# Designing a nanobody against toxin RelE

The site on toxin RelE from Chitinophaga mixes acidic, basic and hydrophobic side chains across helices, strands and loops. A binder has to cover the greasy patches while replacing the water it strips from nearby polar groups. Here the binder is a nanobody, and both its structures and its binding effects, however plausible, are only predictions.

Target sequence: MTKQNIPIFGARKIDAVTGRIPVRQLSINGIGQLDAFEADLKDTTYLPEYRTLLTYINFYAENGTLPPNKMKDITPGKATVKEYEFRTKHLRVYAIHGKEGKLILLCGYKNTQEKDIRKFRSLKERYFESLQ

Starting nanobody: QVQLVESGGALVQPGGSLRLSCAASGFTVSDYRSRWYRQAPGKEREWVAGMQEDGSIKSYEDSVKGRFTISRDDARNTVYLQMNSLKPEDTAVYYCNVFDIDFYWGQGTQVTVSS

Backbone model:
């Protein structure tokens, strides 16, 4: 049972994001979470929408803001770590805002949003535990 | 307790076939996205195939498209990778990964394609 590998967390660049405000993706055992999501969408009708979502993320990285229908603050009540979602019609990308800008932790779909937000918050807890 | 156990790797000749299994316990695989990765000696782990939670969308890396098939048996809580027309460049350790339990990786299963 203790043979299961404990994940190694890191932060990885997003090639499509070239703006001055850092936006990176969480890597788990060397696999970027946004890259993994893009692979899931290969040869699907969601891939063009994913490219649009990358455009929104890069626009944020260039300008520091997006309209609320494209990026929403989802931070619970009095939490000290800010949480954001980038949005398109069907896709959702969840990030935390830390010392070095935004870190994307989890990507998913509008129709699974409640489950995905719970998973995102669980992963956030695990990530911060790994930094201590 | 959450576990993923890969099995089915073997030594086969070029042109052969194998079916890899990823047996899960402690959670229901159909609630999550499933993926297969592989890692050849001296290389980074690379994505091979993926499948959505409901099985509706499957995707494949270009070099395996048409030869490999990802599937799932919900009654056995097991994800499969059927590999046909195997080539020496398919030699690698194969890993399954279930997205929402992404901090769990099994030990992998070795596939060796050699004459």

Residues are numbered sequentially along each chain, without an antibody scheme. Each design changes the template, meaning the best nanobody so far. CDR1, CDR2 and CDR3 are its variable loops.

## CDR3 and the CDR2 edge

What happens to binding of the target when the binder carries F103Y? It probably stays level, so the template is unchanged. In CDR3, F103 rests against the target's P7 and R126. Tyrosine keeps both contacts and adds hydrogen bonds to R126 and, through its backbone, to the target's N29. These bonds may only repay the cost of displacing water.

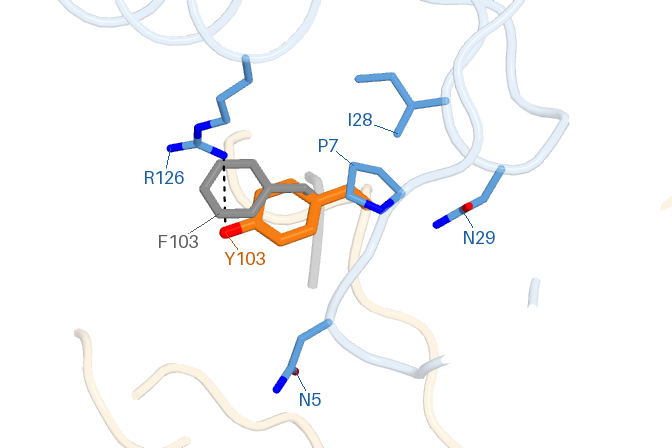
F103Y beside the target's P7, N29 and R126, with the old side chain gray, the new one orange and target residues blue. The close-ups each come from a single predicted structure, whose polar contacts are dashed; the text follows the consensus of the predictions, so the two can differ.

Is complex formation favoured or disfavoured by S59D? It is predicted to be strongly disfavoured, and the change is dropped. S59, in CDR2, hydrogen-bonds to the backbone of the target's A39 and D40 and lies against K42. With aspartate, no reliable complex emerges. A carboxylate cannot donate a hydrogen bond as serine does, and it probably sits badly so near the target's acidic D40 and D43.

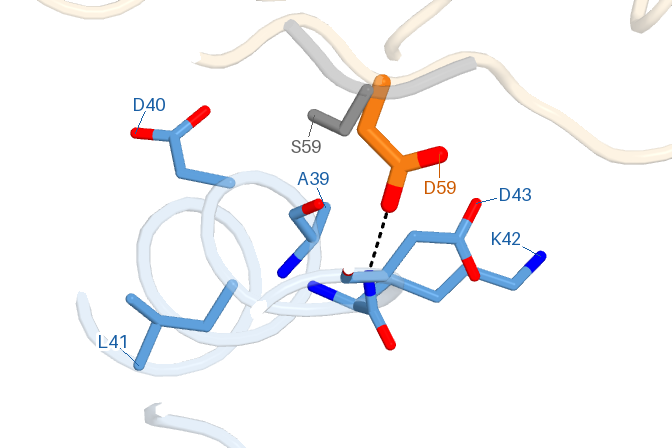
S59D with the target's A39, D40, K42 and D43.

Does F99L make the association less stable? No, predicted stability is about the same, and the template keeps F99. This CDR3 ring leans on the target's L106, whereas leucine only grazes the target's Q33. The contact with L106 therefore seems to contribute little.

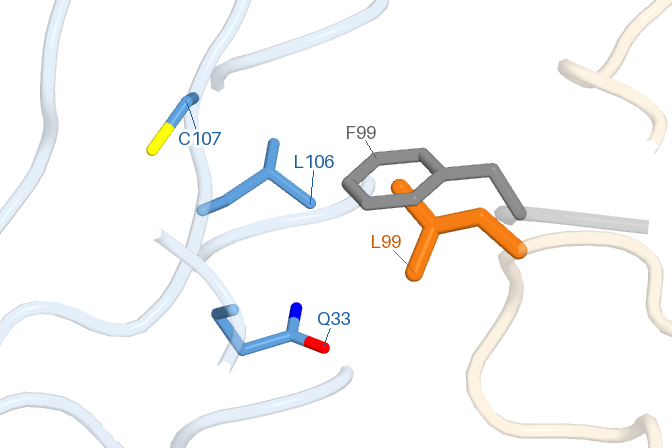
F99L near the target's Q33 and L106.

Which direction does binding move with R33S+F103G? Sharply downward, by prediction, so neither change is kept. In CDR1, R33 forms a salt bridge with the target's D40 and a hydrogen bond to the backbone of its C107. Serine is uncharged and much shorter, while glycine removes the ring that covers the target's P7 and R126. The binding geometry becomes uncertain, and either loss could be responsible.

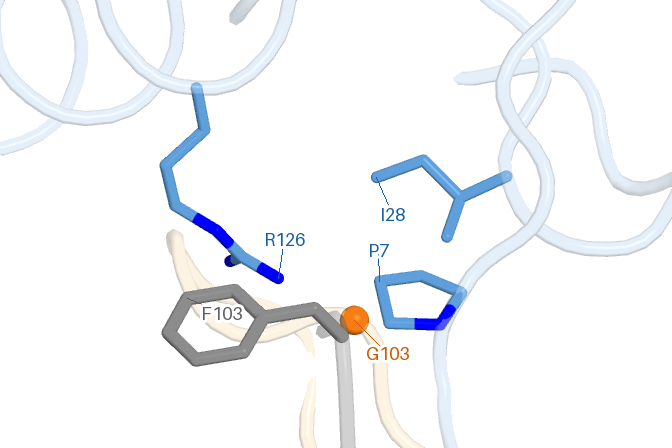
The F103G change with the target's P7, I28 and R126.

Is the interaction likely to be reinforced by S59E? No, it is likely to be severely undermined, and S59 stays. Glutamate reaches farther than aspartate but likewise gives no dependable pose. Both results suggest that acid is a poor substitute for the hydroxyl that bonds to the target's backbone at A39 and D40, even with its K42 nearby.

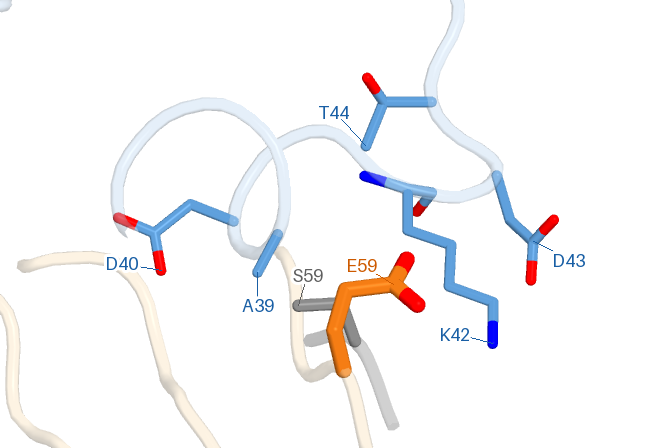
S59E with the target's A39, D40, K42 and D43.

Does D102N+F103Y leave binding intact? Yes, and it is predicted to improve it, making this design the template. In CDR3, D102 only brushes the target's I28. Now both N102 and Y103 use their backbones to hydrogen-bond to the target's N29, and the ring at 103 shifts from the target's P7 and R126 to I28. The binder's F99 also meets the target's Q33. Since F103Y alone is neutral, the gain probably needs the neutral amide at 102, by itself or with the tyrosine.

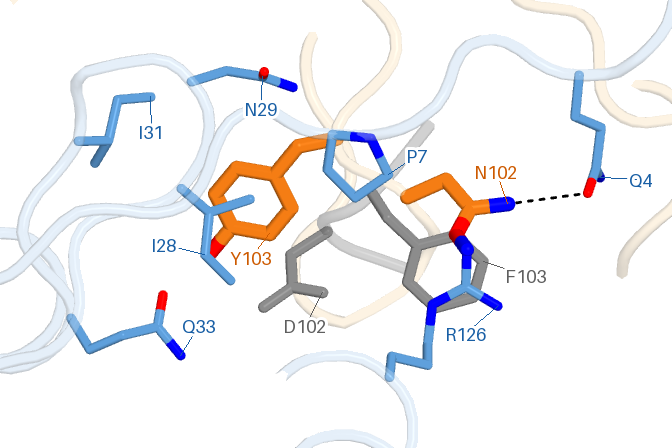
D102N+F103Y near the target's P7, I28, N29 and R126.

What happens to binding when the binder carries I101G+Y104D? It probably improves, and both CDR3 changes enter the template. I101 has no lasting contact, and Y104 lies against the target's Q4 and N5. Their replacements touch the target only lightly, but the neighbours rearrange. The binder's N102 settles against the target's R126 with a backbone hydrogen bond, and framework W105 bonds to the backbone of the target's N29, while F99 leaves the target's Q33 and L106. Less bulk may let the loop seat better, though neither change can be credited alone.

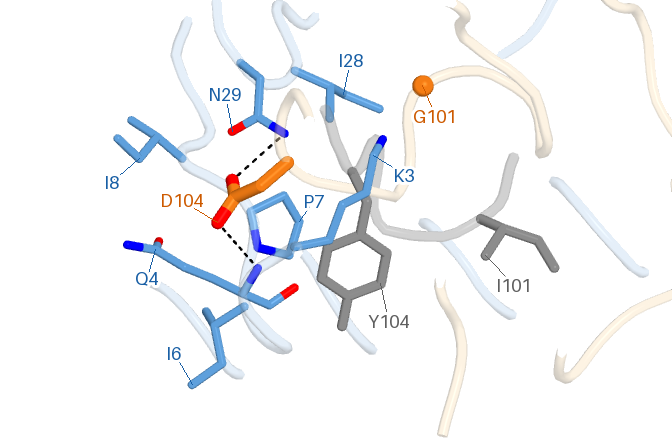
I101G+Y104D near the target's Q4, P7, I28 and N29.

Is complex formation favoured or disfavoured by Y103N+D104N? The prediction is that it is heavily disfavoured, and the template stands. Y103 bonds through its backbone to the target's N29, and D104 skims the target's N-terminal stretch. With two asparagines, the binder cannot be placed reliably. Asparagine could make the same backbone bond, so these contacts do not explain the drop; the ring or the charge may help shape the loop.

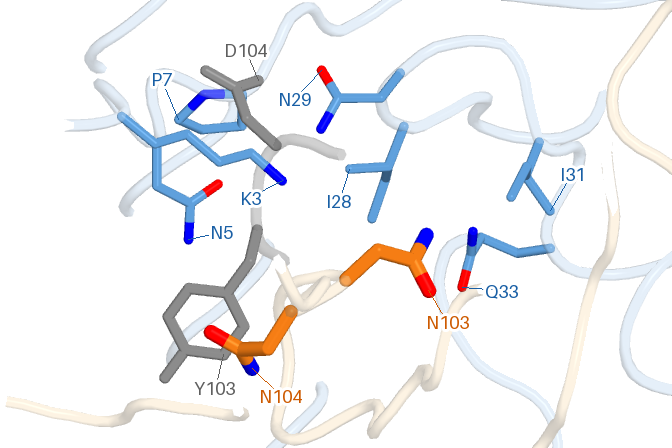
Y103N+D104N near the target's N5, P7, I28 and N29.

## CDR1, CDR2 and their neighbours

Does Y32F make the association less stable? No, computed stability hardly moves, and Y32 is retained. Either ring at this CDR1 position lies against the target's K119. Lysine's long hydrocarbon stem suits an aromatic partner, and the hydroxyl appears dispensable.

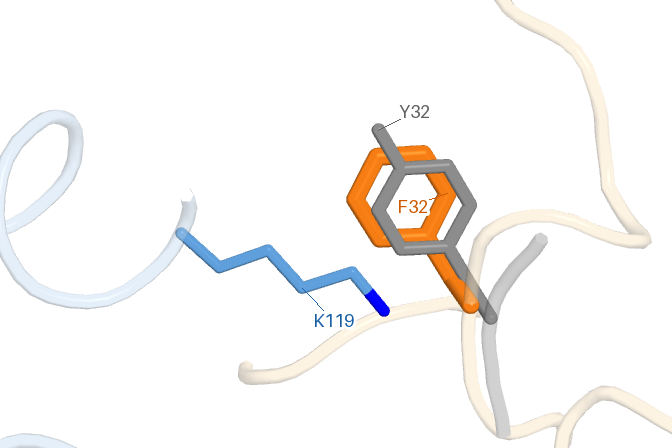
Y32F beside the target's K119.

Which direction does binding move with Q52S? Upward, according to the prediction, and S52 joins the template. In CDR2, Q52 touches and hydrogen-bonds to the target's Y109. Serine makes no persistent contact, but the binder's I57 now meets Y109, while N102 loses its backbone bond to the target's R126. The shorter side chain may make room for a hydrophobic contact worth more than the lost bonds.

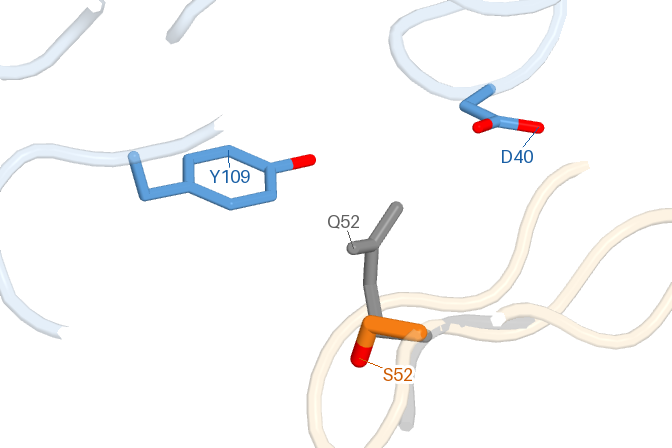
Q52S near the target's D40 and Y109.

Is the interaction likely to be reinforced by D31E+R33N? No, it is likely undermined, and both CDR1 changes are discarded. E31 keeps the backbone hydrogen bond that D31 makes to the target's K119. In this template, R33 bonds to the target's C107 backbone and pairs with its D116; N33 trades both for a hydrogen bond to the target's D40. New links from the binder's E53 and D104 to the target's K115 and N29, respectively, do not compensate. Position 33 is the likelier cause, though it is not isolated.

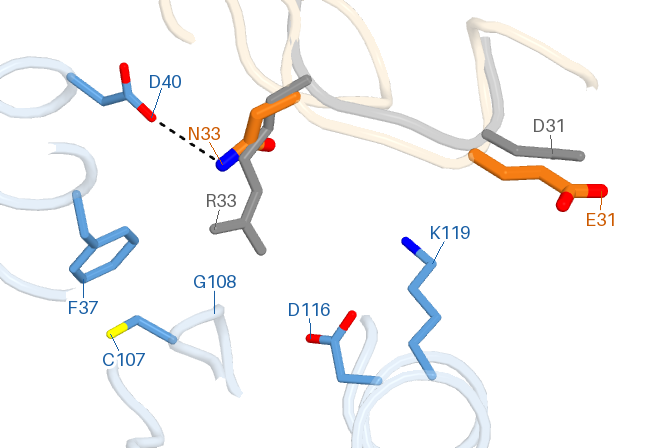
D31E+R33N with the target's D40, C107, D116 and K119.

Does R35Y+D100F leave binding intact? No, it is expected to impair binding badly, so the template is unchanged. R35, in CDR1, lies against the target's A36 and forms a salt bridge with its D40. D100, in CDR3, by now only grazes the target's I28. With the aromatic pair, no trustworthy pose is found. Losing the salt bridge is a plausible cause, but either ring might also crowd the interface.

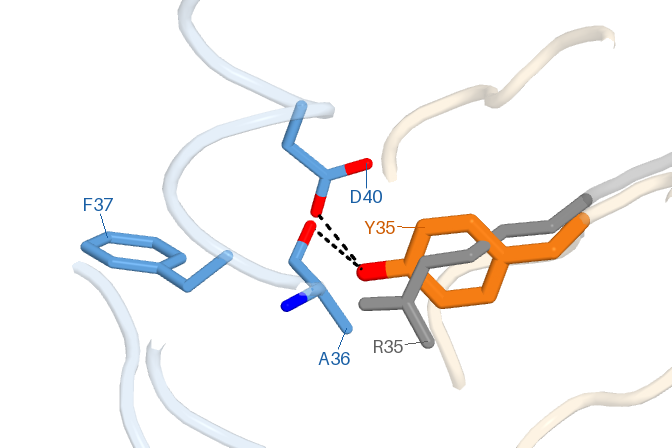
The R35Y change with the target's A36, F37 and D40.

What happens to binding when the binder carries R33P+D104Y? It probably deteriorates greatly, and neither change is adopted. Proline cannot reproduce R33's links to the target's C107 and D116, and it may distort CDR1. Tyrosine restores bulk where D104 lightly touches the target's Q4, N5 and N29. The modelled complex is too uncertain to tell the effects apart.

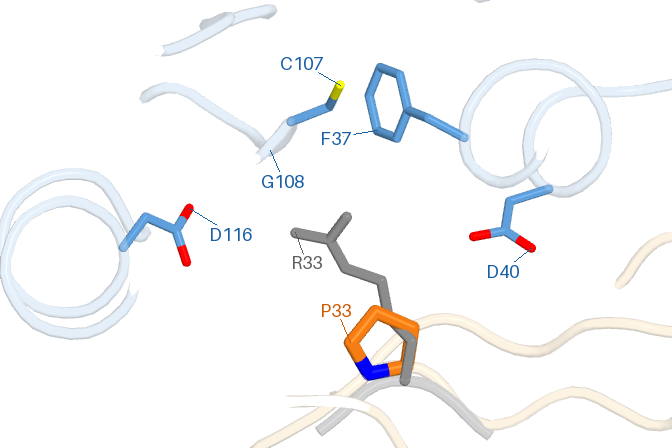
The R33P change with the target's D40, C107 and D116.

Is complex formation favoured or disfavoured by R35S? It is strongly disfavoured in the prediction, and R35 stays. Serine still hydrogen-bonds to the target's D40, but the salt bridge and the contact with its A36 are gone. The binder's R33 switches to D40, abandoning the target's C107 and D116. New contacts from the binder's W47 to D40 and I57 to the target's T44 do not rescue it. R35 thus seems both to satisfy D40 and to free residue 33 for other partners.

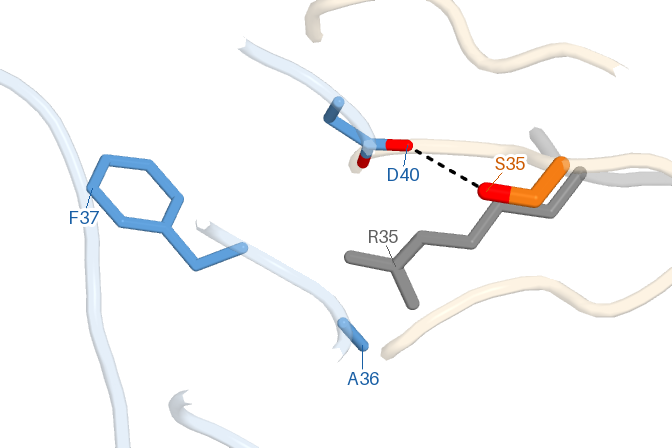
R35S with the target's A36, F37 and D40.

Does E53W+Y103T make the association less stable? Yes, it is predicted to become much less stable, and the template stands. In CDR2, E53 pairs with the target's K119 but sits near the like charge of its D116. Tryptophan removes both attraction and repulsion and adds bulk, while threonine replaces the ring of Y103, whose backbone bonds to the target's N29. No convincing pose results, and either change could be the cause.

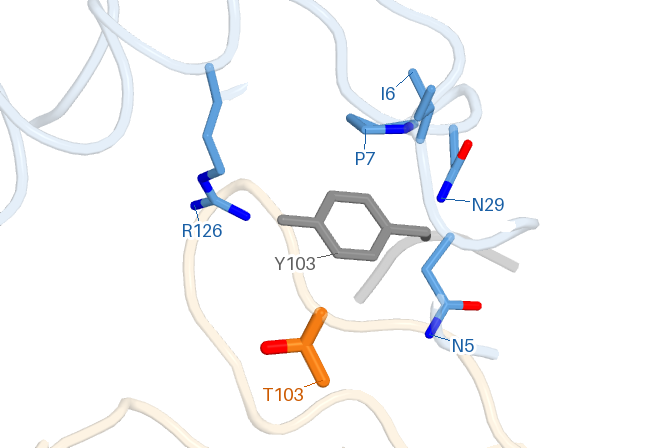
Y103T laid onto the earlier design's pose, with the target's P7, N29 and R126.

Which direction does binding move with R33K? Predicted binding moves upward, and this design becomes the template. Lysine keeps the hydrogen bond to the target's C107 backbone, gives up the salt bridge with its D116 and rests against its F37. A slimmer cation may fit beside that ring better than arginine's broad head, suggesting that fit matters more here than the salt bridge.

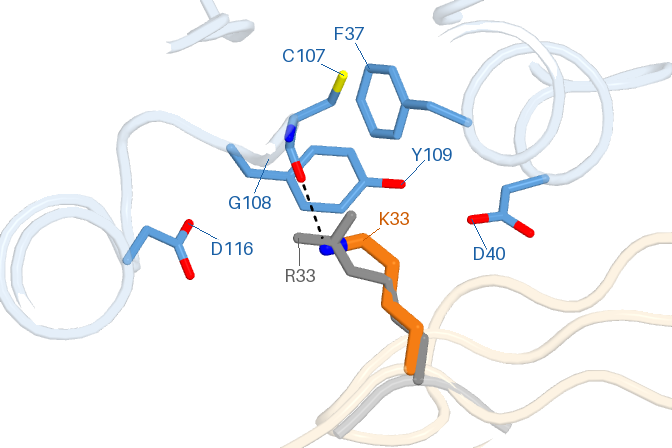
R33K with the target's F37, C107 and D116.

## The whole interface

The best design carries R33K+Q52S+I101G+D102N+F103Y+Y104D. It is predicted to bind far better than the starting nanobody, with a confidently modelled interface.

Its sequence: QVQLVESGGALVQPGGSLRLSCAASGFTVSDYKSRWYRQAPGKEREWVAGMSEDGSIKSYEDSVKGRFTISRDDARNTVYLQMNSLKPEDTAVYYCNVFDGNYDWGQGTQVTVSS

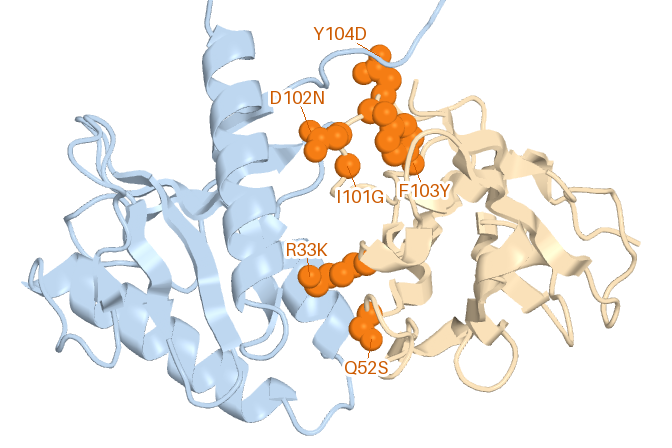
The whole final complex, with the target pale blue, the binder pale orange and side chains that differ from the start as orange spheres.

The predictions favour an interface anchored around the target's D40, with arginine at binder position 35 to pair with it and serine at 59 to bond to the adjoining backbone. Position 33 does best with lysine, which reaches the target's F37 and C107. A small residue at 52 appears to let I57 cover the target's Y109, and either ring tested at 32 suits its K119.

In CDR3, they favour G101, N102, Y103 and D104 together, with N102 and Y103 bonding to the target's R126 and N29, respectively. The framework's Y37 and W105 cover the target's I31, while W47, D62 and K65 meet its stretch from A39 to D43, though none of these binder positions is varied.

The predictions argue most clearly against acid at 59 and against shrinking R35 to serine. Short side chains at 33 and loss of the ring at 103 also look unfavourable, but that evidence comes only from paired changes.